# Mutating a minibinder against a TniQ family protein

The target is a TniQ family protein from Streptomyces.

Target sequence: MVLQMPGPYGPRQPLPLRARPLPGESTGSFVNRLAHANGLGLADFLQRVGQATGSSSSDAARVAKYPRYTEMYVNGPGLEYLAVLAGEPAAVLRRSLPSLAPRHLLPGDADADAVWKWPWRPSEGHPVRYCTECAEARGVREPAWWLIPDSWRLCARHGRWCNDSRTEPLDGLSLKELPEVVDAHLKRCRVYKQFGRSGEELFADAFQVAAEWGTVNRSV

Starting binder: MSAEFLREDRNFLVQSVEMLEEILNAPGVPEKVGEKARRQIEAIRADIAEVDAEIEAAEAEEAAEDA

In silico complex, binder last:
């Protein structure tokens, strides 16, 4: 649902240059890409989204340094302002960006001031480097981060290991020539989804066994 | 940022190294894949060292706040 009146301080027009949200992308990643595409400093961008709230507010330099440790949250009016700036329906942003799901929105009805916060330690998962092939297929060549379960760093679609970087993006590692490793990781993801961290620990022990078994079968 | 958070991040980085080492040990690893994995392991180990220093600083700051 799109709010029709973002208020006297809110944006009325999309930014001139679009940044396409990537499915599962962290909102911090998306916002940083959108601001940079338009030549805006992150602080200037955030003033257009709303007011910073609480002690968990952060400045733009901190966010830029720690894309993996932080995530941006907004209330309903803040989401509407972000949608205007992005030139995207709010529903598209909610669908693509996990921190914007209704259960994660900050308090506020349609009449509330637009607010945002950018705390440490996202509750939805761990931001890791977005698969570069998935991003490129959607026209995104700059670094991006996505929220995935803490247990894995693999893009199953492209067989790419999506390494993490604290400050600099690292190229992923293609595992297309090691399908047994990819298959074992897919099973790990299924176990984690069903059983949480305890299942992941059990699966990690079994990962080596599955890789050895797959190699023997490949010989046959 | 808190020492607890940094220790969780450290664990994530250690798991990344362990996974990359398992990839290196898989049979039939192409030489170029192995070399790239080794470079990534080296970079992540540098990150772990940086996190260790940050943990020490965070623990010292937290102890001072309780004094």
């Amino acid at each position: 649902m799109v709010l029709q009146m973002p208020g006297p301080y809110g944006p009325r027009q999309p930014l001139p240059l679009r940044a396409r949200p990537l499915p599962g992308e962290s909102t911090g990643s998306f916002v940083n890409r959108l601001a940079h595409a338009n030549g805006l400093g992150l602080a200037d961008f955030l003033q257009r989204v709303g007011q910073a709230t609480g002690s968990s507010s952060s400045d733009a330099a901190r966010v830029a340094k720690y894309p993996r440790y932080t995530e941006m949250y907004v209330n309903g009016p803040g989401l509407e302002y972000l949608a205007v700036l992005a030139g995207e329906p709010a529903a598209v942003l909610r669908r693509s960006l996990p921190s914007l799901a209704p259960r994660h929105l900050l308090p506020g009805d349609a009449d509330a001031d637009a607010v945002w916060k950018w705390p440490w330690r996202p509750s939805e998962g761990h931001p890791v480097r977005y698969c570069t092939e998935c991003a490129e297929a959607r026209g995104v060549r700059e670094p991006a981060w996505w929220l995935i379960p803490d247990s894995w760093r693999l893009c199953a679609r492209h067989g790419r290991w999506c390494n993490d970087s604290r400050t600099e993006p690292l190229d992923g590692l293609s595992l297309k020539e090691l399908p047994e490793v990819v298959d074992a990781h897919l099973k790990r993801c299924r176990v984690y989804k069903q059983f949480g961290r305890s299942g992941e620990e059990l699966f990690a022990d079994a990962f080596q066994v599955a890789a050895e078994w797959g190699t023997v079968n490949r010989s046959v | 940022m808190s020492a607890e958070f940094l220790r969780e991040d450290r664990n994530f980085l250690v798991q990344s190294v362990e996974m990359l080492e398992e990839i290196l040990n898989a049979p039939g690893v192409p030489e170029k894949v192995g070399e790239k994995a080794r470079r990534q392991i080296e970079a992540i180990r540098a990150d772990i060292a940086e996190v260790d220093a940050e943990i020490e600083a965070a623990e010292a700051e937290e102890a001072a706040e309780d004094a």

Nothing here is measured in a lab: structures and outcomes alike are computed predictions.

## Design 1: F5Y

Q: Is predicted binding better after F5Y than in the starting binder, our reference?

A: Not better; about the same. In the binder's first helix, Phe5 lies against the target's Tyr69, Trp120 and Arg121. Tyrosine loses Tyr69 but keeps the others, so either ring seems acceptable. The reference stays.

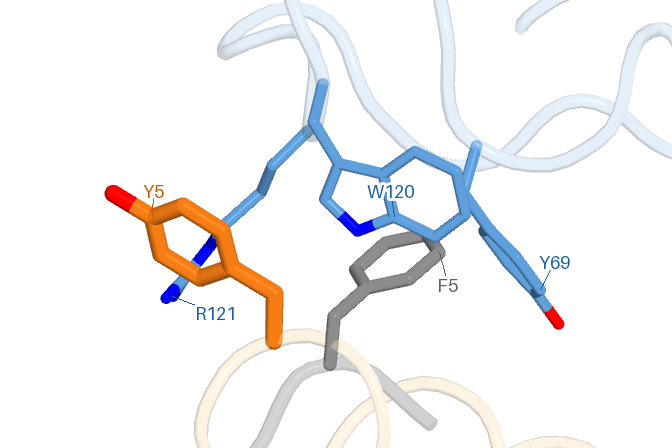
F5Y near Tyr69, Trp120 and Arg121, with the old side chain gray, the new one orange and target residues blue. Each close-up shows one of several predicted models, with close polar atoms joined by dashes; some don't hold up in repeat predictions, and the text doesn't count them.

## Design 2: F5K and F12I

Q: Would I regret ordering F5K with F12I?

A: Not really; predicted binding is essentially unchanged, and the reference stays. Lys5 only grazes the target's Arg121. On the same helix, Phe12 touches a broad patch including the target's Arg68, His126 and Asp150, while Ile12 keeps only His126. The contacts don't explain why these losses cost so little.

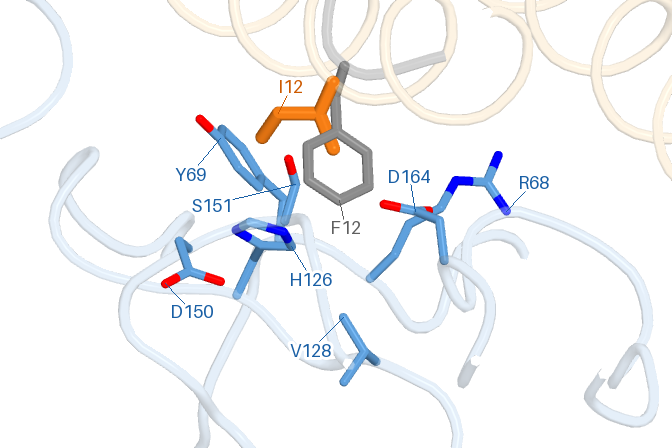
F12I beside target residues including Arg68, His126 and Asp150.

## Design 3: D9Q and I44Q

Q: Are D9Q and I44Q likely to strengthen binding?

A: No, they are predicted to weaken it greatly, leaving no reliable bound arrangement. First-helix Asp9 forms salt bridges with the target's Arg68 and Arg166, which neutral glutamine cannot replace. Second-helix Ile44 only brushes the target's Asn163, making the lost charge the likelier cause.

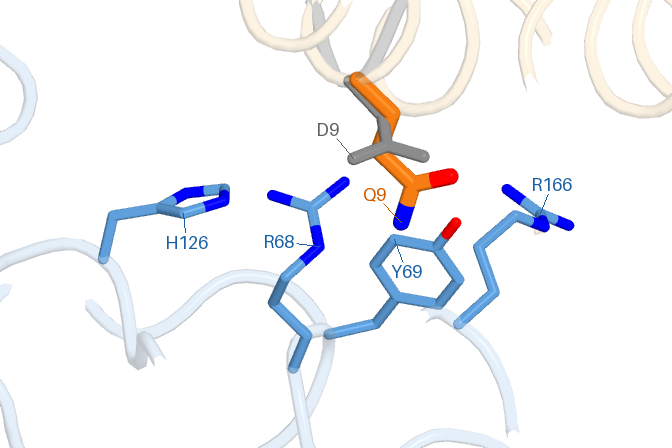
D9Q overlaid on the reference pose, near Arg68, Tyr69, His126 and Arg166.

## Design 4: P27S and A43K

Q: How would P27S and A43K change the interaction?

A: They likely wouldn't change its strength, so the reference stays. Loop position 27 hardly reaches the target's Leu178 as either residue. In the second helix, Ala43 skims the target's Leu170, and lysine reaches further, toward Glu168, without gripping. Both positions appear peripheral.

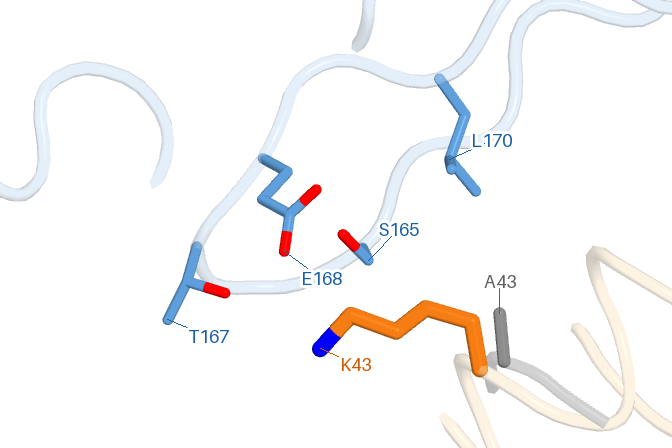
A43K near Ser165, Thr167, Glu168 and Leu170.

## Design 5: I23L and E50D

Q: Should the I23L, E50D variant bind worse than the reference?

A: Yes, it is predicted to be worse, with no dependable pose. First-helix Ile23 nestles against the target's Leu173 and Leu175, and second-helix Glu50 pairs with its Arg166. Leucine branches differently and aspartate is shorter, so either could spoil the fit.

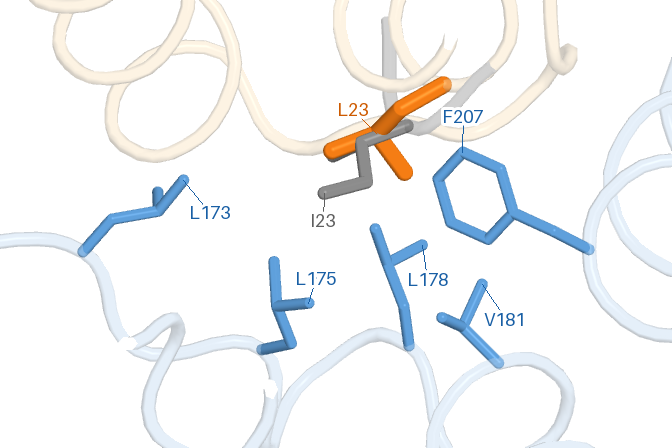
I23L among Leu173, Leu175, Leu178, Val181 and Phe207.

## Design 6: F5Y and F12R

Q: Is predicted binding better after F5Y and F12R?

A: Better, yes, and this becomes the reference. Tyr5 again rests on the target's Trp120 and Arg121. Arg12 trades phenylalanine's broad contact for packing on the target's His126 and Asp150. Since F5Y alone is neutral, arginine probably supplies the gain, perhaps because its charge suits the acidic Asp150.

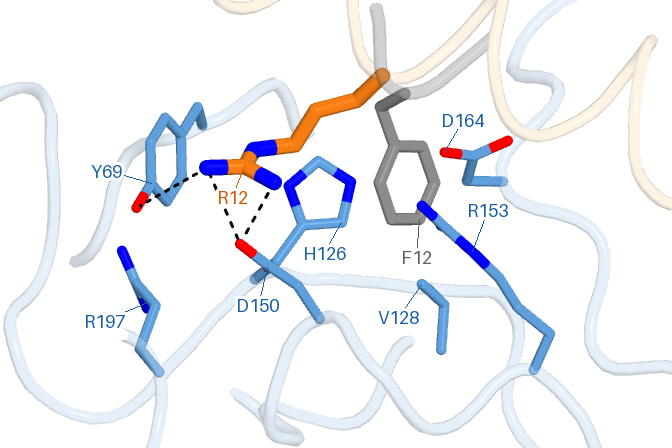
F12R beside target residues including His126, Asp150 and Asp164.

## Design 7: S16R and E54A

Q: Would I regret ordering S16R with E54A?

A: Probably; predicted binding is far worse, and no pose is trustworthy. In the reference, first-helix Ser16 hydrogen-bonds to the target's Asp164, and second-helix Glu54 pairs with its Arg68. Arginine may crowd the first site, while alanine removes the charge from the second.

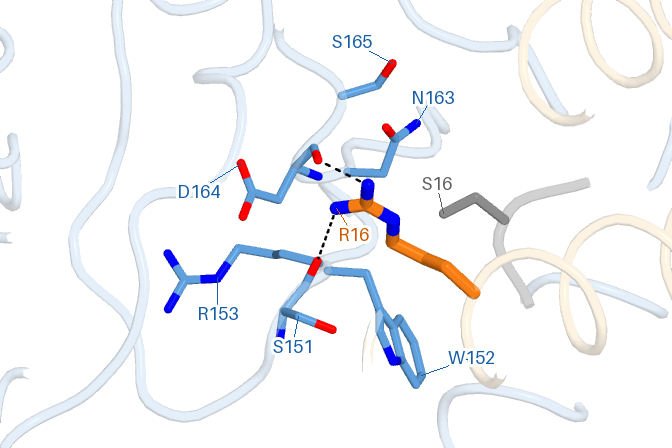
S16R near target residues including Ser151, Trp152 and Asp164.

## Design 8: D47S

Q: Is D47S likely to strengthen binding?

A: Yes, it is predicted to, and it joins the reference. Second-helix Asp47 hydrogen-bonds to the target's Ser165, Thr167 and Arg166 backbone, whereas serine simply rests against Arg166. The contacts alone don't explain the gain, though aspartate may be costly to strip of water here.

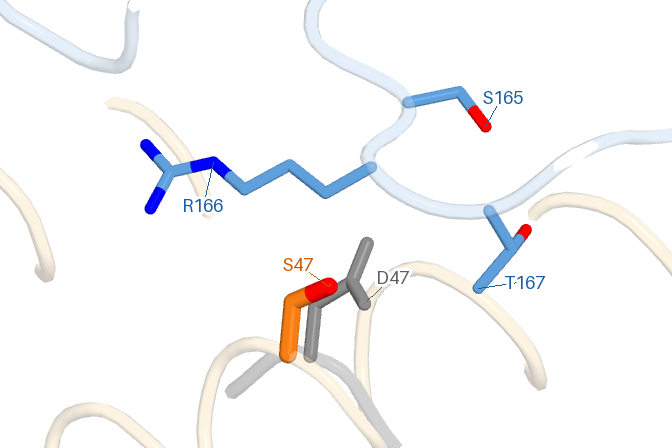
D47S beside Ser165, Arg166 and Thr167.

## Design 9: D9W and Q40N

Q: How would D9W and Q40N change the interaction?

A: They are predicted to weaken it severely, with no convincing pose. Tryptophan puts a bulky, uncharged ring where Asp9 engages the target's Arg68 and Arg166. Shortening second-helix Gln40 may also break its hydrogen bond to the target's Asn163.

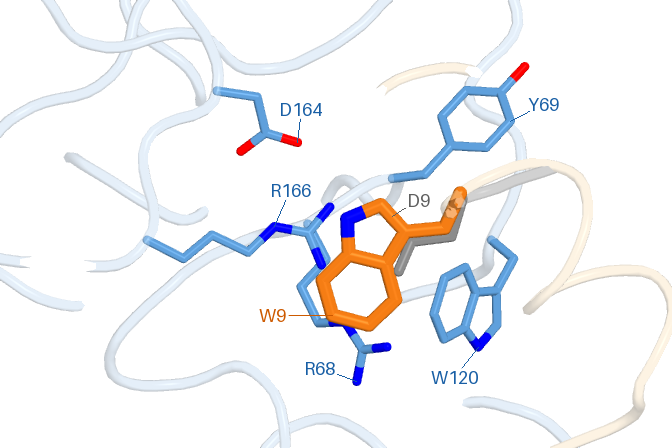
D9W overlaid on the reference pose, near Arg68, Trp120 and Arg166.

## Design 10: S16Q and E22N

Q: Should the S16Q, E22N variant bind worse than the reference?

A: No, it is predicted to bind better, and it becomes the reference. Ser16 now has little contact, but the longer Gln16 hydrogen-bonds to the target's Ser151 and Asn163 and lies against Trp152 and Trp161. Further along the first helix, Glu22 has no steady partner, while Asn22 hydrogen-bonds to the target's Gln208. Either amide could be responsible.

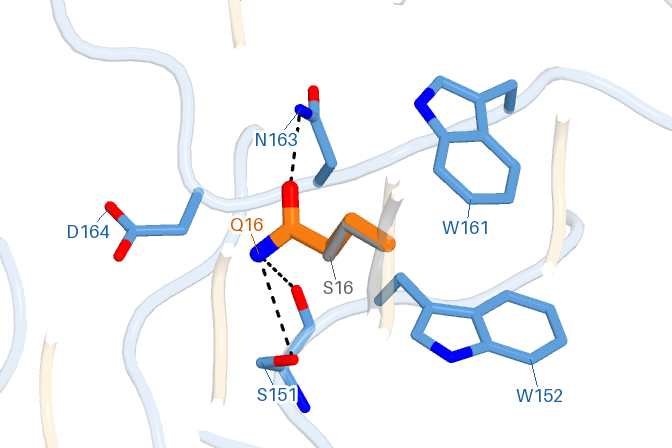
S16Q near Ser151, Trp152, Trp161 and Asn163, with the old binder overlaid on the new pose.

## Design 11: Y5F and K36E

Q: Is predicted binding better after Y5F and K36E?

A: No, it's worse. Phe5 keeps the target's Trp120 but loses Arg121. Second-helix Lys36 hydrogen-bonds to the backbone of the target's Gly172; glutamate bonds to the Ser174 backbone instead, still touching Leu173. The rings were interchangeable earlier, which points to the charge reversal near the target's Asp171.

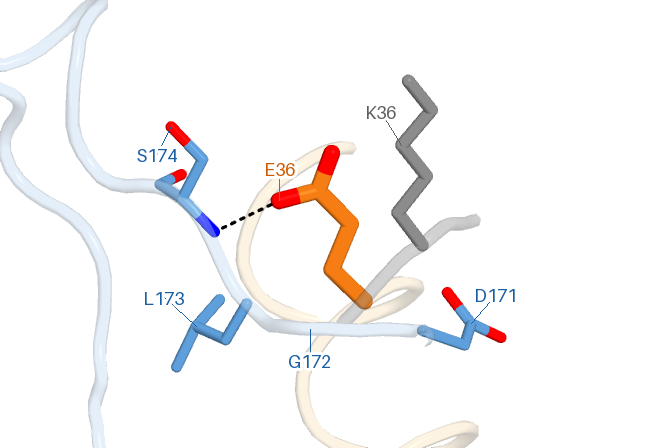
K36E beside Asp171, Gly172, Leu173 and Ser174.

## Design 12: K36I

Q: Would I regret ordering K36I?

A: Probably; predicted binding gets much worse. Isoleucine preserves contact with the target's Leu173 but cannot hydrogen-bond to Gly172. The binder shifts, and its Gln16 leaves the target's Trp152. Lysine's polar tip seems to hold the binder in register.

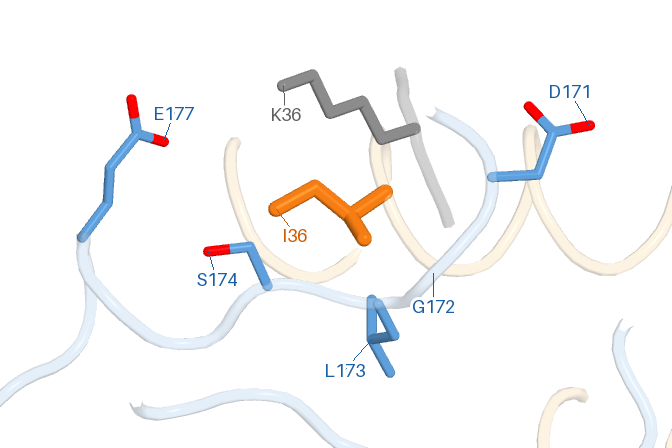
K36I near Asp171, Gly172, Leu173, Ser174 and Glu177.

## Design 13: K36I and S47D

Q: Are K36I and S47D together likely to strengthen binding?

A: No, they are predicted to weaken it greatly. Ile36 again lacks the bond to the target's Gly172, and the binder moves. Asp47, like serine, touches the target's Arg166. K36I alone is similarly damaging, so this says little about position 47.

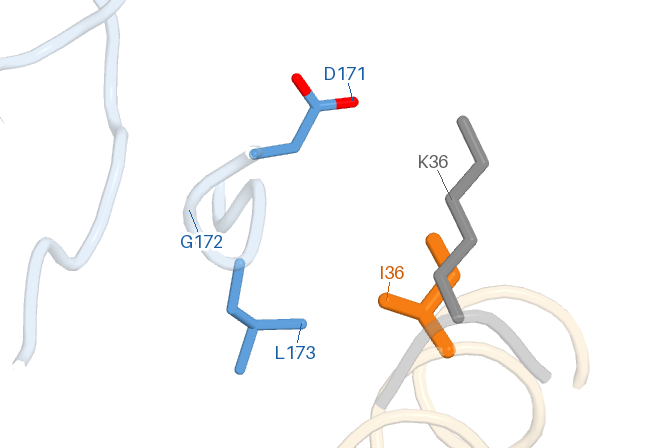
K36I beside Asp171, Gly172 and Leu173.

## Design 14: E8R and V51G

Q: How would E8R and V51G change the interaction?

A: They are predicted to weaken it. First-helix Glu8 forms a salt bridge with the target's Arg121, but like-charged Arg8 finds no stable partner. Val51 only grazes the target's Arg68 and Arg166; glycine loses that contact and may loosen the second helix. Either could explain the shifted pose.

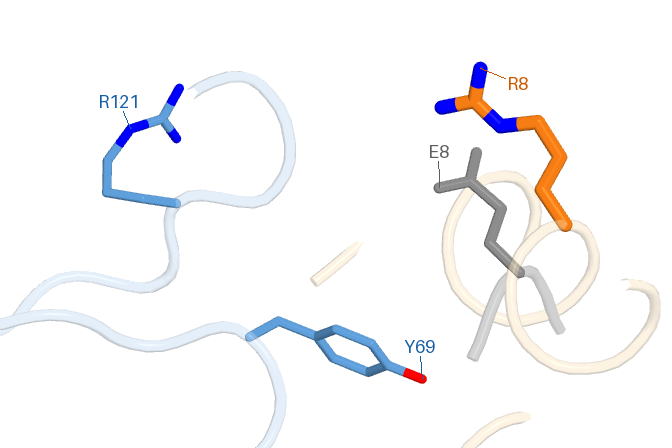
E8R near Tyr69 and Arg121.

## Design 15: L20G and E54F

Q: Should the L20G, E54F variant bind worse than the reference?

A: Yes, far worse by prediction, with no credible pose. Glycine removes first-helix Leu20's hydrophobic contact with the target's Trp161, and phenylalanine cannot reproduce Glu54's salt bridge to its Arg68. Both losses could matter.

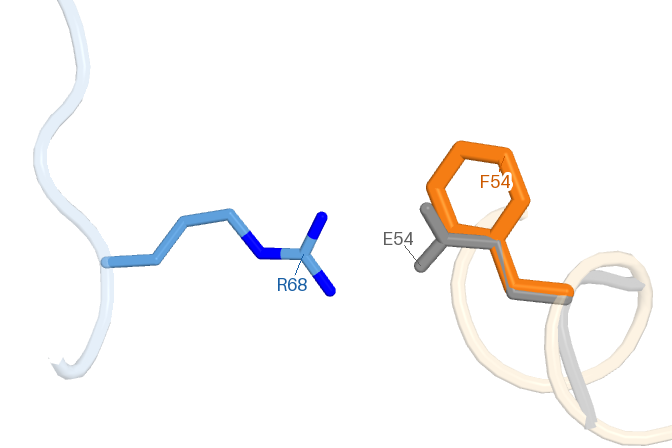
E54F overlaid on the reference pose, beside Arg68.

## Design 16: D9L and L13F

Q: Is predicted binding better after D9L and L13F?

A: No, it's much worse, and no reliable pose emerges. Leucine removes Asp9's charge pairing with the target's Arg68 and Arg166. One helical turn away, Leu13 lies against that same Arg166, where phenylalanine may be too large.

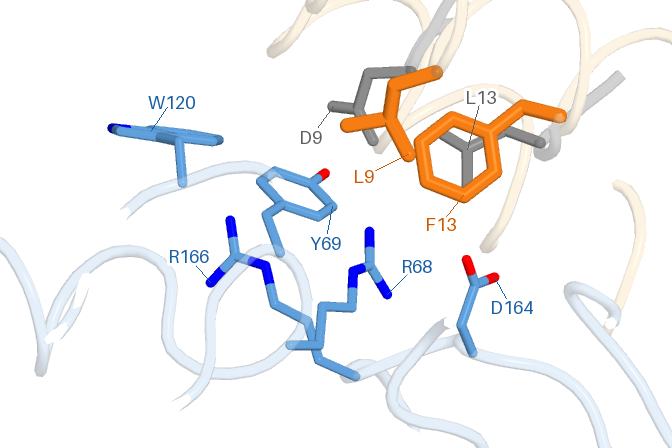
D9L and L13F near Arg68, Tyr69, Trp120, Asp164 and Arg166.

## What the predictions favor

Design 10 is the best overall. It carries F5Y, F12R, S16Q, E22N and D47S, and is predicted to bind far better than the starting binder.

Final binder: MSAEYLREDRNRLVQQVEMLENILNAPGVPEKVGEKARRQIEAIRASIAEVDAEIEAAEAEEAAEDA

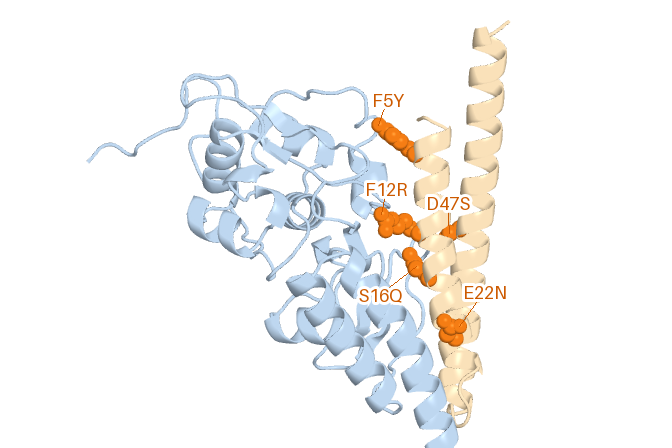
The final complex, with the target pale blue, the binder pale orange and the mutated side chains as orange spheres.

The predictions favor acidic binder residues facing the target's arginines: Asp9 at Arg68 and Arg166, Glu54 at Arg68, and Glu8 at Arg121. Every design that removes one of these fares worse, though always alongside another mutation.

Polar side chains with enough reach suit the target's loops. The binder's Arg12 ends up hydrogen-bonding to Tyr69 and His126, Gln16 to Ser151 and Asn163, and Lys36 to the Gly172 backbone. Binder Asn22, which arrived with Gln16, meets the helical Gln208, and serine is preferred over aspartate at binder position 47.

Hydrophobic contact comes from the binder's Met19, Leu20 and Ile23 against the target's Trp161, Phe207 and Leu175, while binder positions 5, 27 and 43 appear tolerant. The clearest thing to avoid is isoleucine in place of Lys36. Glutamate there, uncharged residues at 9 or 54, arginine at 8 or 16, and glycine at 20 or 51 are also suspect.